Q: What is the target, and where does the binder sit?

A: It is THIX_20807, a UPF0102 protein from Burkholderiales. A nanobody covers a site made of a helical face, adjacent strands and loops, and the C-terminal tail. All structures and binding effects here are computed, not measured.

Q: The target sequence is MEDVGDMRQDPAKAATRPPGQVGALAEDAAWNYLQRQGLQLVERNYRVRGGEIDIIARDSKGPLVFVEVRARASAAFGGASASVDARKRARILLAARHYLMRFPGEMACRFDVVAIEGGQLHWIRDAFDADG

The starting nanobody is QVQLVESGGGLVQAGASLRLSCAASGSASISSTIDDGWYRQAPGKQRELVAAIDSIINEINYADSVKGRFTISRDRAKNMVYLQMNSLKPEDTAVYYCNFLIKISGYWRMSWGQGTQVTVSS

Co-folded model of the target and the binder:
Amino acid sequence: MEDVGDMRQDPAKAATRPPGQVGALAEDAAWNYLQRQGLQLVERNYRVRGGEIDIIARDSKGPLVFVEVRARASAAFGGASASVDARKRARILLAARHYLMRFPGEMACRFDVVAIEGGQLHWIRDAFDADG
Amino acid sequence: QVQLVESGGGLVQAGASLRLSCAASGSASISSTIDDGWYRQAPGKQRELVAAIDSIINEINYADSVKGRFTISRDRAKNMVYLQMNSLKPEDTAVYYCNFLIKISGYWRMSWGQGTQVTVSS
């Protein structure tokens, strides 16, 4: 169970105690922002062996949206640490494939990143399009 | 649209080998692929991952039940993925599906084939 300053008694955060208070606050901020943008929550903190996804959401008439939340200024979103980013992508992809198996047919999806750097939020849509 | 066609299944005795192939064909272009995989579904069970190749970091993941017996590989130039299955057991009996995670018209999707039956008799 995680506690943060003035939100220490928040039941939603207390029910899933992540490794760090900053990470839990960032994930909440990311979801609040995405919700205001019209996304609908499907699930948070989806985990399988070898993979995990911070937020699974749905665009109201569009694809599933798999969201990774990062809480810092990070060069990993296209910086010199491509191999570290690629390992995170592989973990997200593994979890997404496990989640997608529940659909009998084809399901369109998108992979987004929400980066929170110095209190500013950046929503990077379709973040896994490294080819283009 | 993209069509995936599995082949190479059949009826074999326990201990035998089979090689499955998956070909991708269809409309003009697949803009990119991230991931290739083989899945299987036995009667009355849920579809499960067998093996996958991550196309970005070239890492391979196997289900625990097939490690050391199955090998996944791919030919990117021909858009082919393969599953070599050695030391087959009756519990490997299932319909085997190939799967690509591909980008078409701005969205990623898991595209599935119709499957190929593998039956292993004891």
């Amino acid at each position: 169970m995680e506690d943060v300053g003035d939100m220490r008694q928040d039941p939603a955060k207390a029910a899933t105690r992540p490794p760090g208070q900053v990470g839990a606050l960032a994930e909440d901020a990311a979801w609040n922002y995405l919700q205001r943008q019209g996304l609908q929550l499907v699930e948070r903190n989806y985990r399988v062996r070898g993979g995990e996804i911070d937020i699974i959401a749905r665009d109201s008439k569009g694809p599933l949206v798999f969201v990774e939340v990062r809480a810092r200024a990070s060069a990993a979103f296209g910086g010199a640490s491509a191999s570290v980013d690629a390992r995170k992508r592989a973990r997200i992809l593994l979890a997404a494939r496990h989640y997608l198996m529940r659909f009998p047919g084809e399901m369109a999806c998108r992979f987004d990143v929400v980066a929170i750097e110095g209190g500013q939020l950046h929503w990077i849509r379709d973040a896994f399009d490294a080819d283009g | 649209q993209v069509q995936l066609v599995e082949s190479g299944g059949g009826l074999v005795q326990a201990g035998a080998s089979l090689r499955l192939s998956c070909a991708a064909s269809g409309s003009a272009s697949i803009s990119s692929t991230i991931d290739d995989g083989w899945y299987r579904q036995a009667p009355g069970k849920q579809r499960e991952l067998v093996a996958a190749i991550d196309s970005i970091i070239n890492e391979i993941n196997y289900a625990d039940s097939v490690k050391g017996r199955f090998t996944i590989s791919r030919d990117r130039a021909k858009n082919m993925v393969y599953l070599q299955m050695n030391s087959l057991k009756p519990e490997d009996t299932a319909v085997y599906y190939c799967n690509f995670l591909i980008k078409i018209s701005g969205y990623w999707r898991m595209s599935w084939g119709q499957g190929t039956q593998v039956t292993v008799s004891s």

Numbering runs sequentially along each chain, without an antibody scheme. Each mutant is compared with the template, the best design so far. What does M110Y do in CDR3?

A: It is expected to reduce affinity. Like methionine, tyrosine rests against the target's Arg97 and Leu100, and it adds a backbone hydrogen bond to Met107. The site may suit a flexible chain better than a rigid ring.

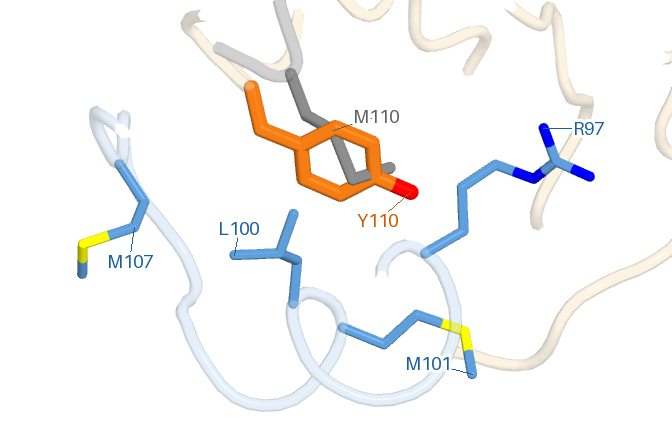
M110Y beside the target's Arg97, Leu100 and Met107, with the old side chain gray, the new one orange and target residues blue. These views use one predicted model apiece and draw its polar contacts as dashes; the text goes by what most predictions agree on, which may be fewer bonds.

Q: And W108A, in the same loop?

A: Predicted affinity falls sharply. Trp108 lies against the target's Cys109 and Phe111 and pairs backbones with Cys109. Alanine yields no reliable binding pose, suggesting that the large ring anchors CDR3 to these strands.

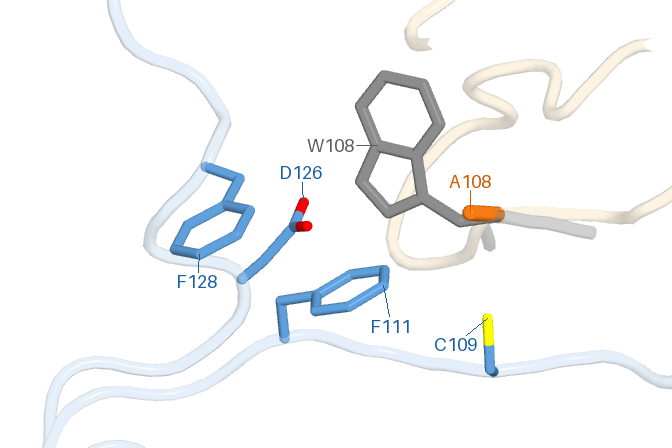
W108A with the target's Cys109, Phe111, Asp126 and Phe128.

Q: What about L101S, also in CDR3?

A: It is a large predicted loss. Leu101 only grazes the target's Leu93, yet the serine mutant cannot be placed with confidence. So light a contact does not explain this; leucine may support the loop's shape.

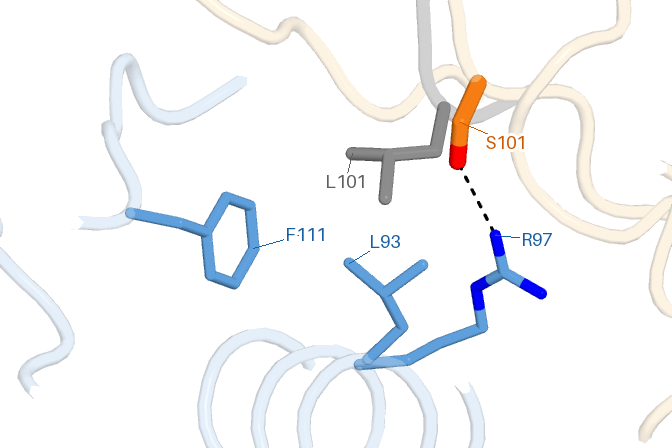
L101S near the target's Leu93, Arg97 and Phe111.

Q: How does D54F+I57V fare in CDR2?

A: It comes out behind in the prediction. Position 54 trades the target's Ala90 for Leu94, while Val57 keeps Ala86 and adds Ala90. Other binder residues gain contacts with Ala86 and Ala130, so more contact need not mean a better fit. The two mutations' effects cannot be separated.

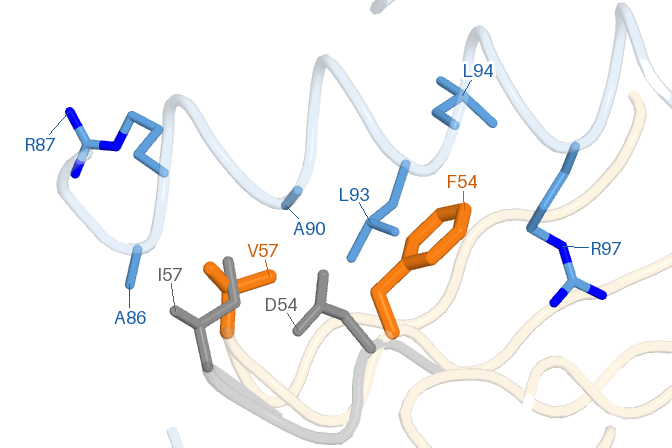
D54F+I57V with the target's Ala86, Ala90 and Leu94.

Q: What happens with D35S in CDR1?

A: It is expected to enhance affinity and becomes the template. Asp35 hardly reaches the target's Leu93 and Arg97, whereas serine sits against Arg97 and hydrogen-bonds to it, also using its backbone. A small neutral group apparently fits here better than a carboxylate, despite arginine's positive charge.

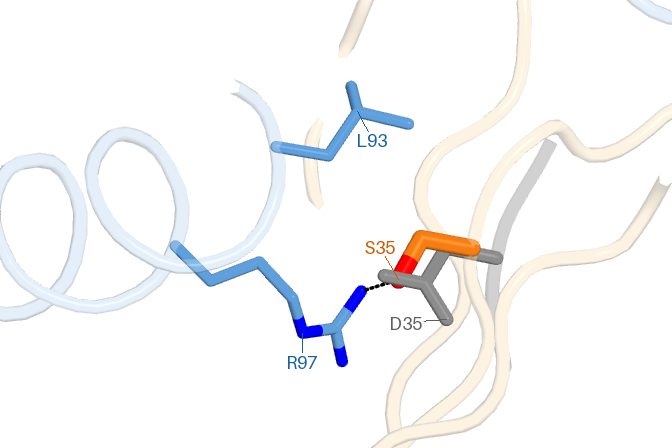
D35S beside the target's Leu93 and Arg97.

Q: And R109Y+M110F in CDR3?

A: The pair is predicted to be deleterious. Tyr109 adds the target's Glu106 to arginine's contact with Ala108. Phe110 keeps Arg97 and Leu100 and forms a backbone bond to Met107. Some contacts appear elsewhere, but the binder's Tyr107 loses Ala108, hinting that the rings shift the loop.

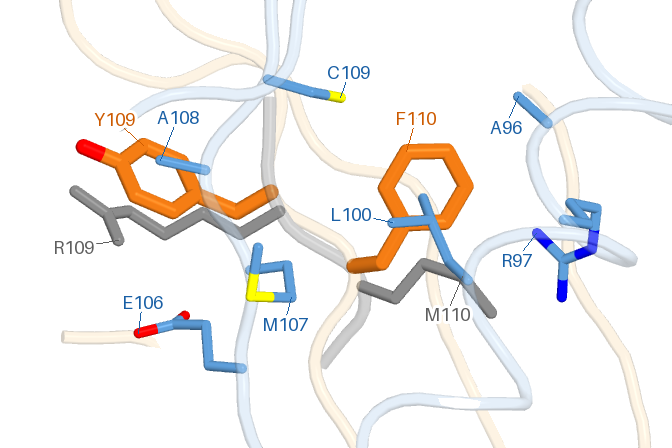
R109Y+M110F with the target's Arg97, Leu100, Glu106, Met107 and Ala108.

Q: What does I34T do in CDR1?

A: It is predicted to be neutral and is not kept. Isoleucine touches the target's Leu93 and Phe128, while threonine holds no lasting contact. The binder's Leu101, Lys103 and Trp108 pick up contacts with those same residues, which may compensate.

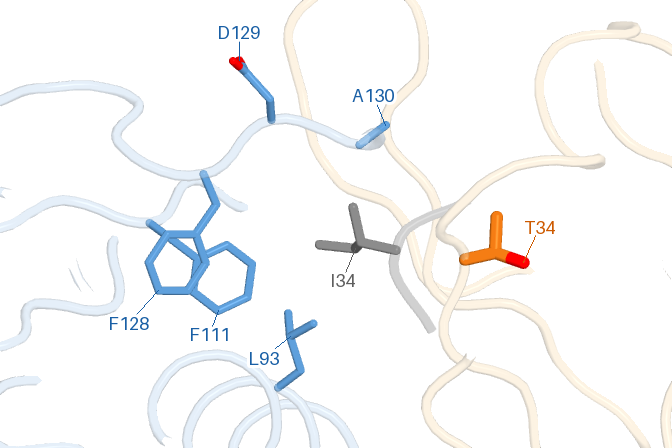
I34T near the target's Leu93, Phe111 and Phe128.

Q: And its neighbor, T33S?

A: Predicted affinity rises, and the template takes on Ser33. Both side chains merely brush the target's Ala130. The binder's Glu59 newly meets Ala90, but the contacts offer no clear explanation.

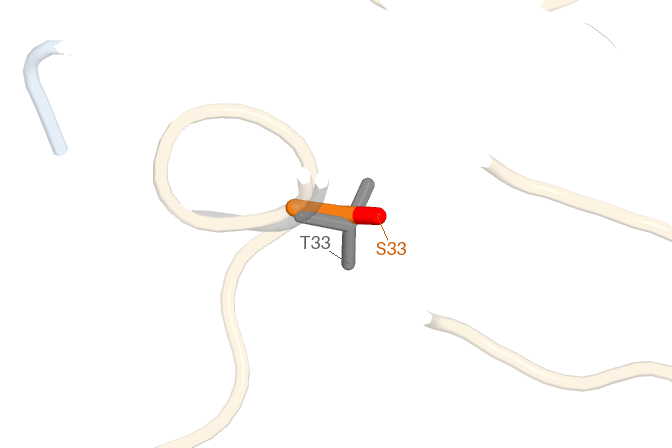
T33S, with no target residue close enough to be drawn.

Q: What about R109Y alone?

A: It is a predicted loss. Tyrosine again touches the target's Glu106 as well as Ala108, but amid several shifts the binder's Tyr39 loses its hydrogen bond to Arg97. Arginine's charge may be a better match near the acidic Glu106.

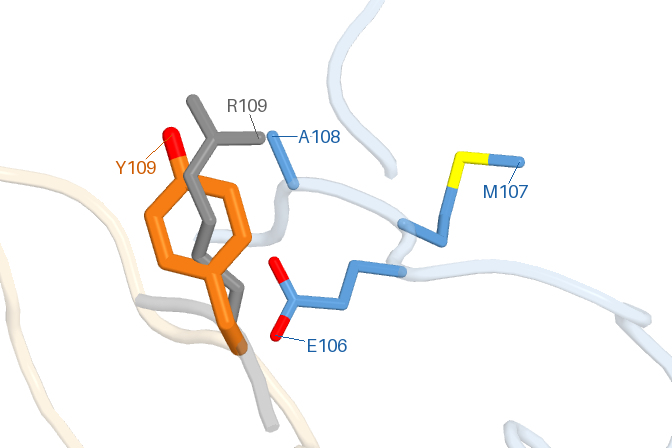
R109Y beside the target's Glu106, Met107 and Ala108.

Q: How does I34L+I56V, spanning CDR1 and CDR2, do?

A: It comes out ahead in the prediction, and both mutations join the template. Leu34 keeps the target's Leu93 and Phe111 and exchanges Ala130 for Phe128 and Asp129. Position 56 moves from Arg89 to Gly132, and the binder's Trp108 gains a hydrogen bond to Asp126. Leucine may fit the hydrophobic patch more snugly, though neither mutation can take the credit alone.

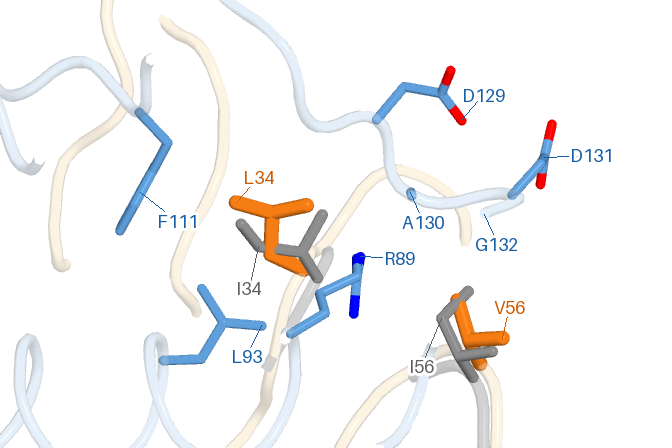
I34L+I56V with the target's Arg89, Leu93, Phe111, Asp129 and Gly132.

Q: And M110F by itself?

A: Predicted affinity falls. Methionine here touches the target's Leu100; phenylalanine adds Arg97 and the backbone bond to Met107. Meanwhile the binder's Leu34 loses Phe128 and Asp129, and Ser35 loses its backbone bond to Arg97. The ring seems to gain locally at CDR1's expense.

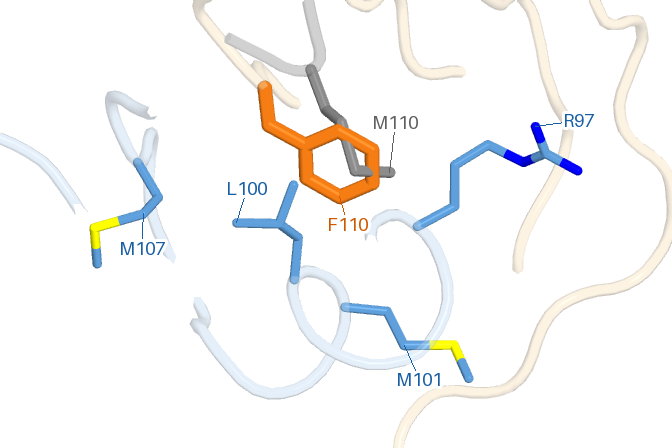
M110F with the target's Arg97, Leu100 and Met107.

Q: What about F100W+Y107F in CDR3?

A: Predicted affinity is about unchanged, so the template stays. Phe100 scarcely reaches the target's Arg97, and tryptophan finds no stable contact. Phe107 lies on Pro63 and Ala108 just as tyrosine does, suggesting that the hydroxyl matters little.

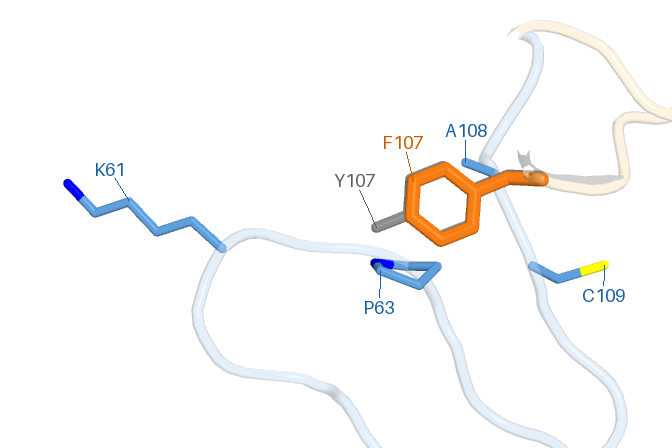
Y107F beside the target's Pro63 and Ala108.

Q: What does D54R do in CDR2?

A: It is expected to reduce affinity greatly. Aspartate contacts the target's Ala90, whereas arginine reaches Leu93. The binder's Ser55 loses hydrogen bonds to Arg89 and the Ala130 backbone, and Leu34 loses Asp129. A long, positive side chain near Arg89 probably brings both crowding and repulsion.

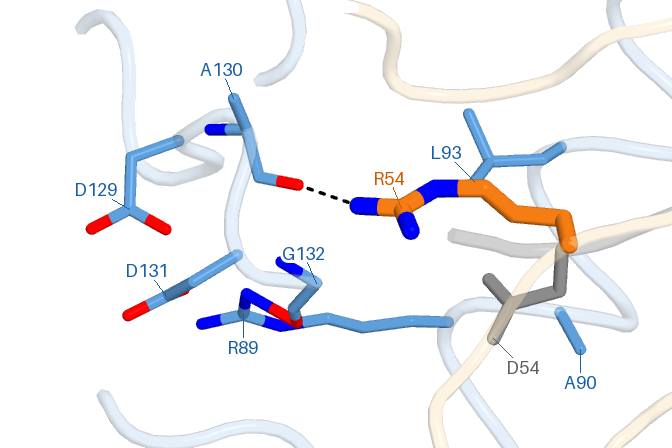
D54R with the target's Arg89, Ala90, Leu93 and Ala130.

Q: And L34F+L101Q, across CDR1 and CDR3?

A: It falls far behind in the prediction, with no dependable pose. In the template both leucines touch the target's Phe111, and Leu34 also meets Leu93, Phe128 and Asp129. A bulky ring or a polar amide could disrupt this hydrophobic cluster. The serine result casts suspicion on position 101, but either mutation may contribute.

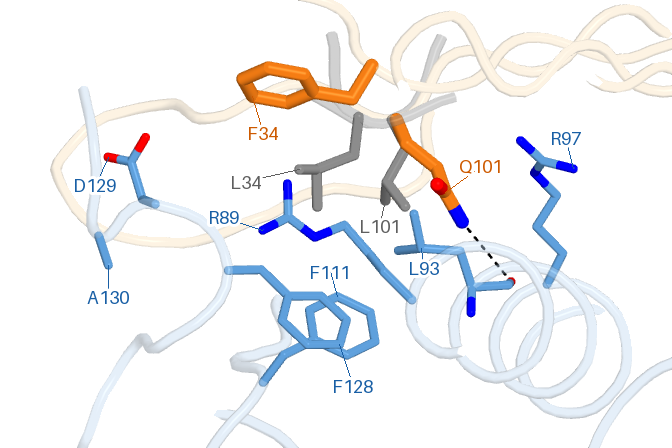
L34F+L101Q near the target's Leu93, Phe111, Phe128 and Asp129.

Q: How does I57N fare in CDR2?

A: It is neutral in the prediction and is not carried forward. Isoleucine rests on the target's Ala86 and Arg87. Asparagine gives up Arg87 but keeps Ala86 and hydrogen-bonds to its backbone, apparently an even trade.

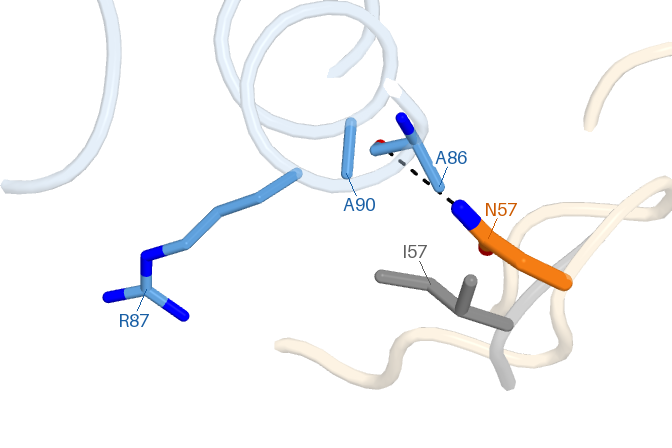
I57N with the target's Ala86, Arg87 and Ala90.

Q: And A52V, also in CDR2?

A: It is a predicted gain and enters the template. Alanine falls almost short of the target's Arg97, while valine settles against it, although the binder's Ser35 packs there less. The extra methyl groups plausibly fill space beside arginine's hydrocarbon stem.

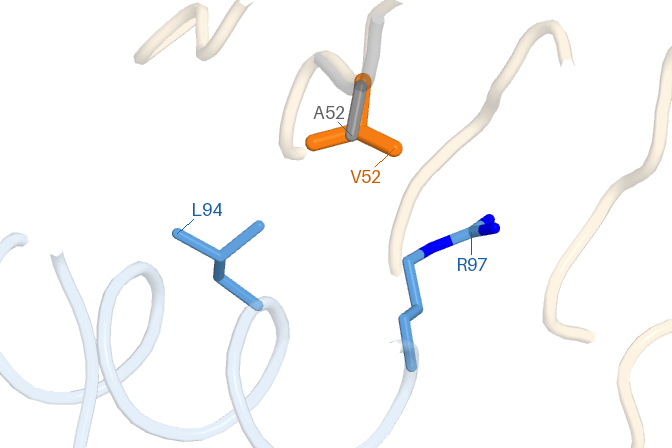
A52V beside the target's Leu94 and Arg97.

Q: Which design is best overall?

A: The one carrying T33S+I34L+D35S+A52V+I56V. It comes out far ahead of the start in the prediction, with a confidently modelled interface.

Its sequence is QVQLVESGGGLVQAGASLRLSCAASGSASISSSLSDGWYRQAPGKQRELVAVIDSVINEINYADSVKGRFTISRDRAKNMVYLQMNSLKPEDTAVYYCNFLIKISGYWRMSWGQGTQVTVSS

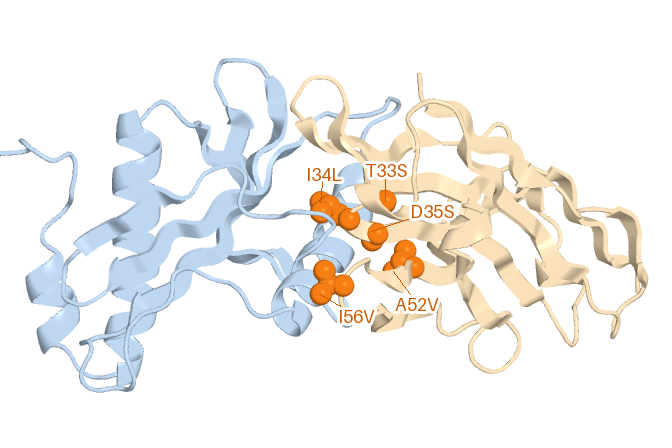
The final complex, with the target pale blue, the binder pale orange and side chains that differ from the start as orange spheres.

Q: What does this target want from a binder?

A: The predictions favor a large aromatic anchor, Trp108, on the target's Cys109 and Phe111, with leucines at binder positions 34 and 101 completing the hydrophobic patch. The target's Arg97 is a hub, hydrogen-bonded by the binder's Ser35, Tyr39 and Asn99 and flanked by Val52 and Met110. Here a small polar residue at 35 and a compact branched one at 52 are preferred.

Around this core, the binder's Asp54, Glu59, Asp64 and Lys103 form modelled salt bridges with the target's Arg89, Arg87, Arg49 and Asp126, respectively, though only position 54 is varied. Serine is favored at binder position 33 for unclear reasons, and 57 tolerates a polar side chain.

The predictions disfavor alanine at binder position 108, polar residues at 101, arginine at 54, tyrosine at 109 and aromatic rings at 110, even where these add local contacts.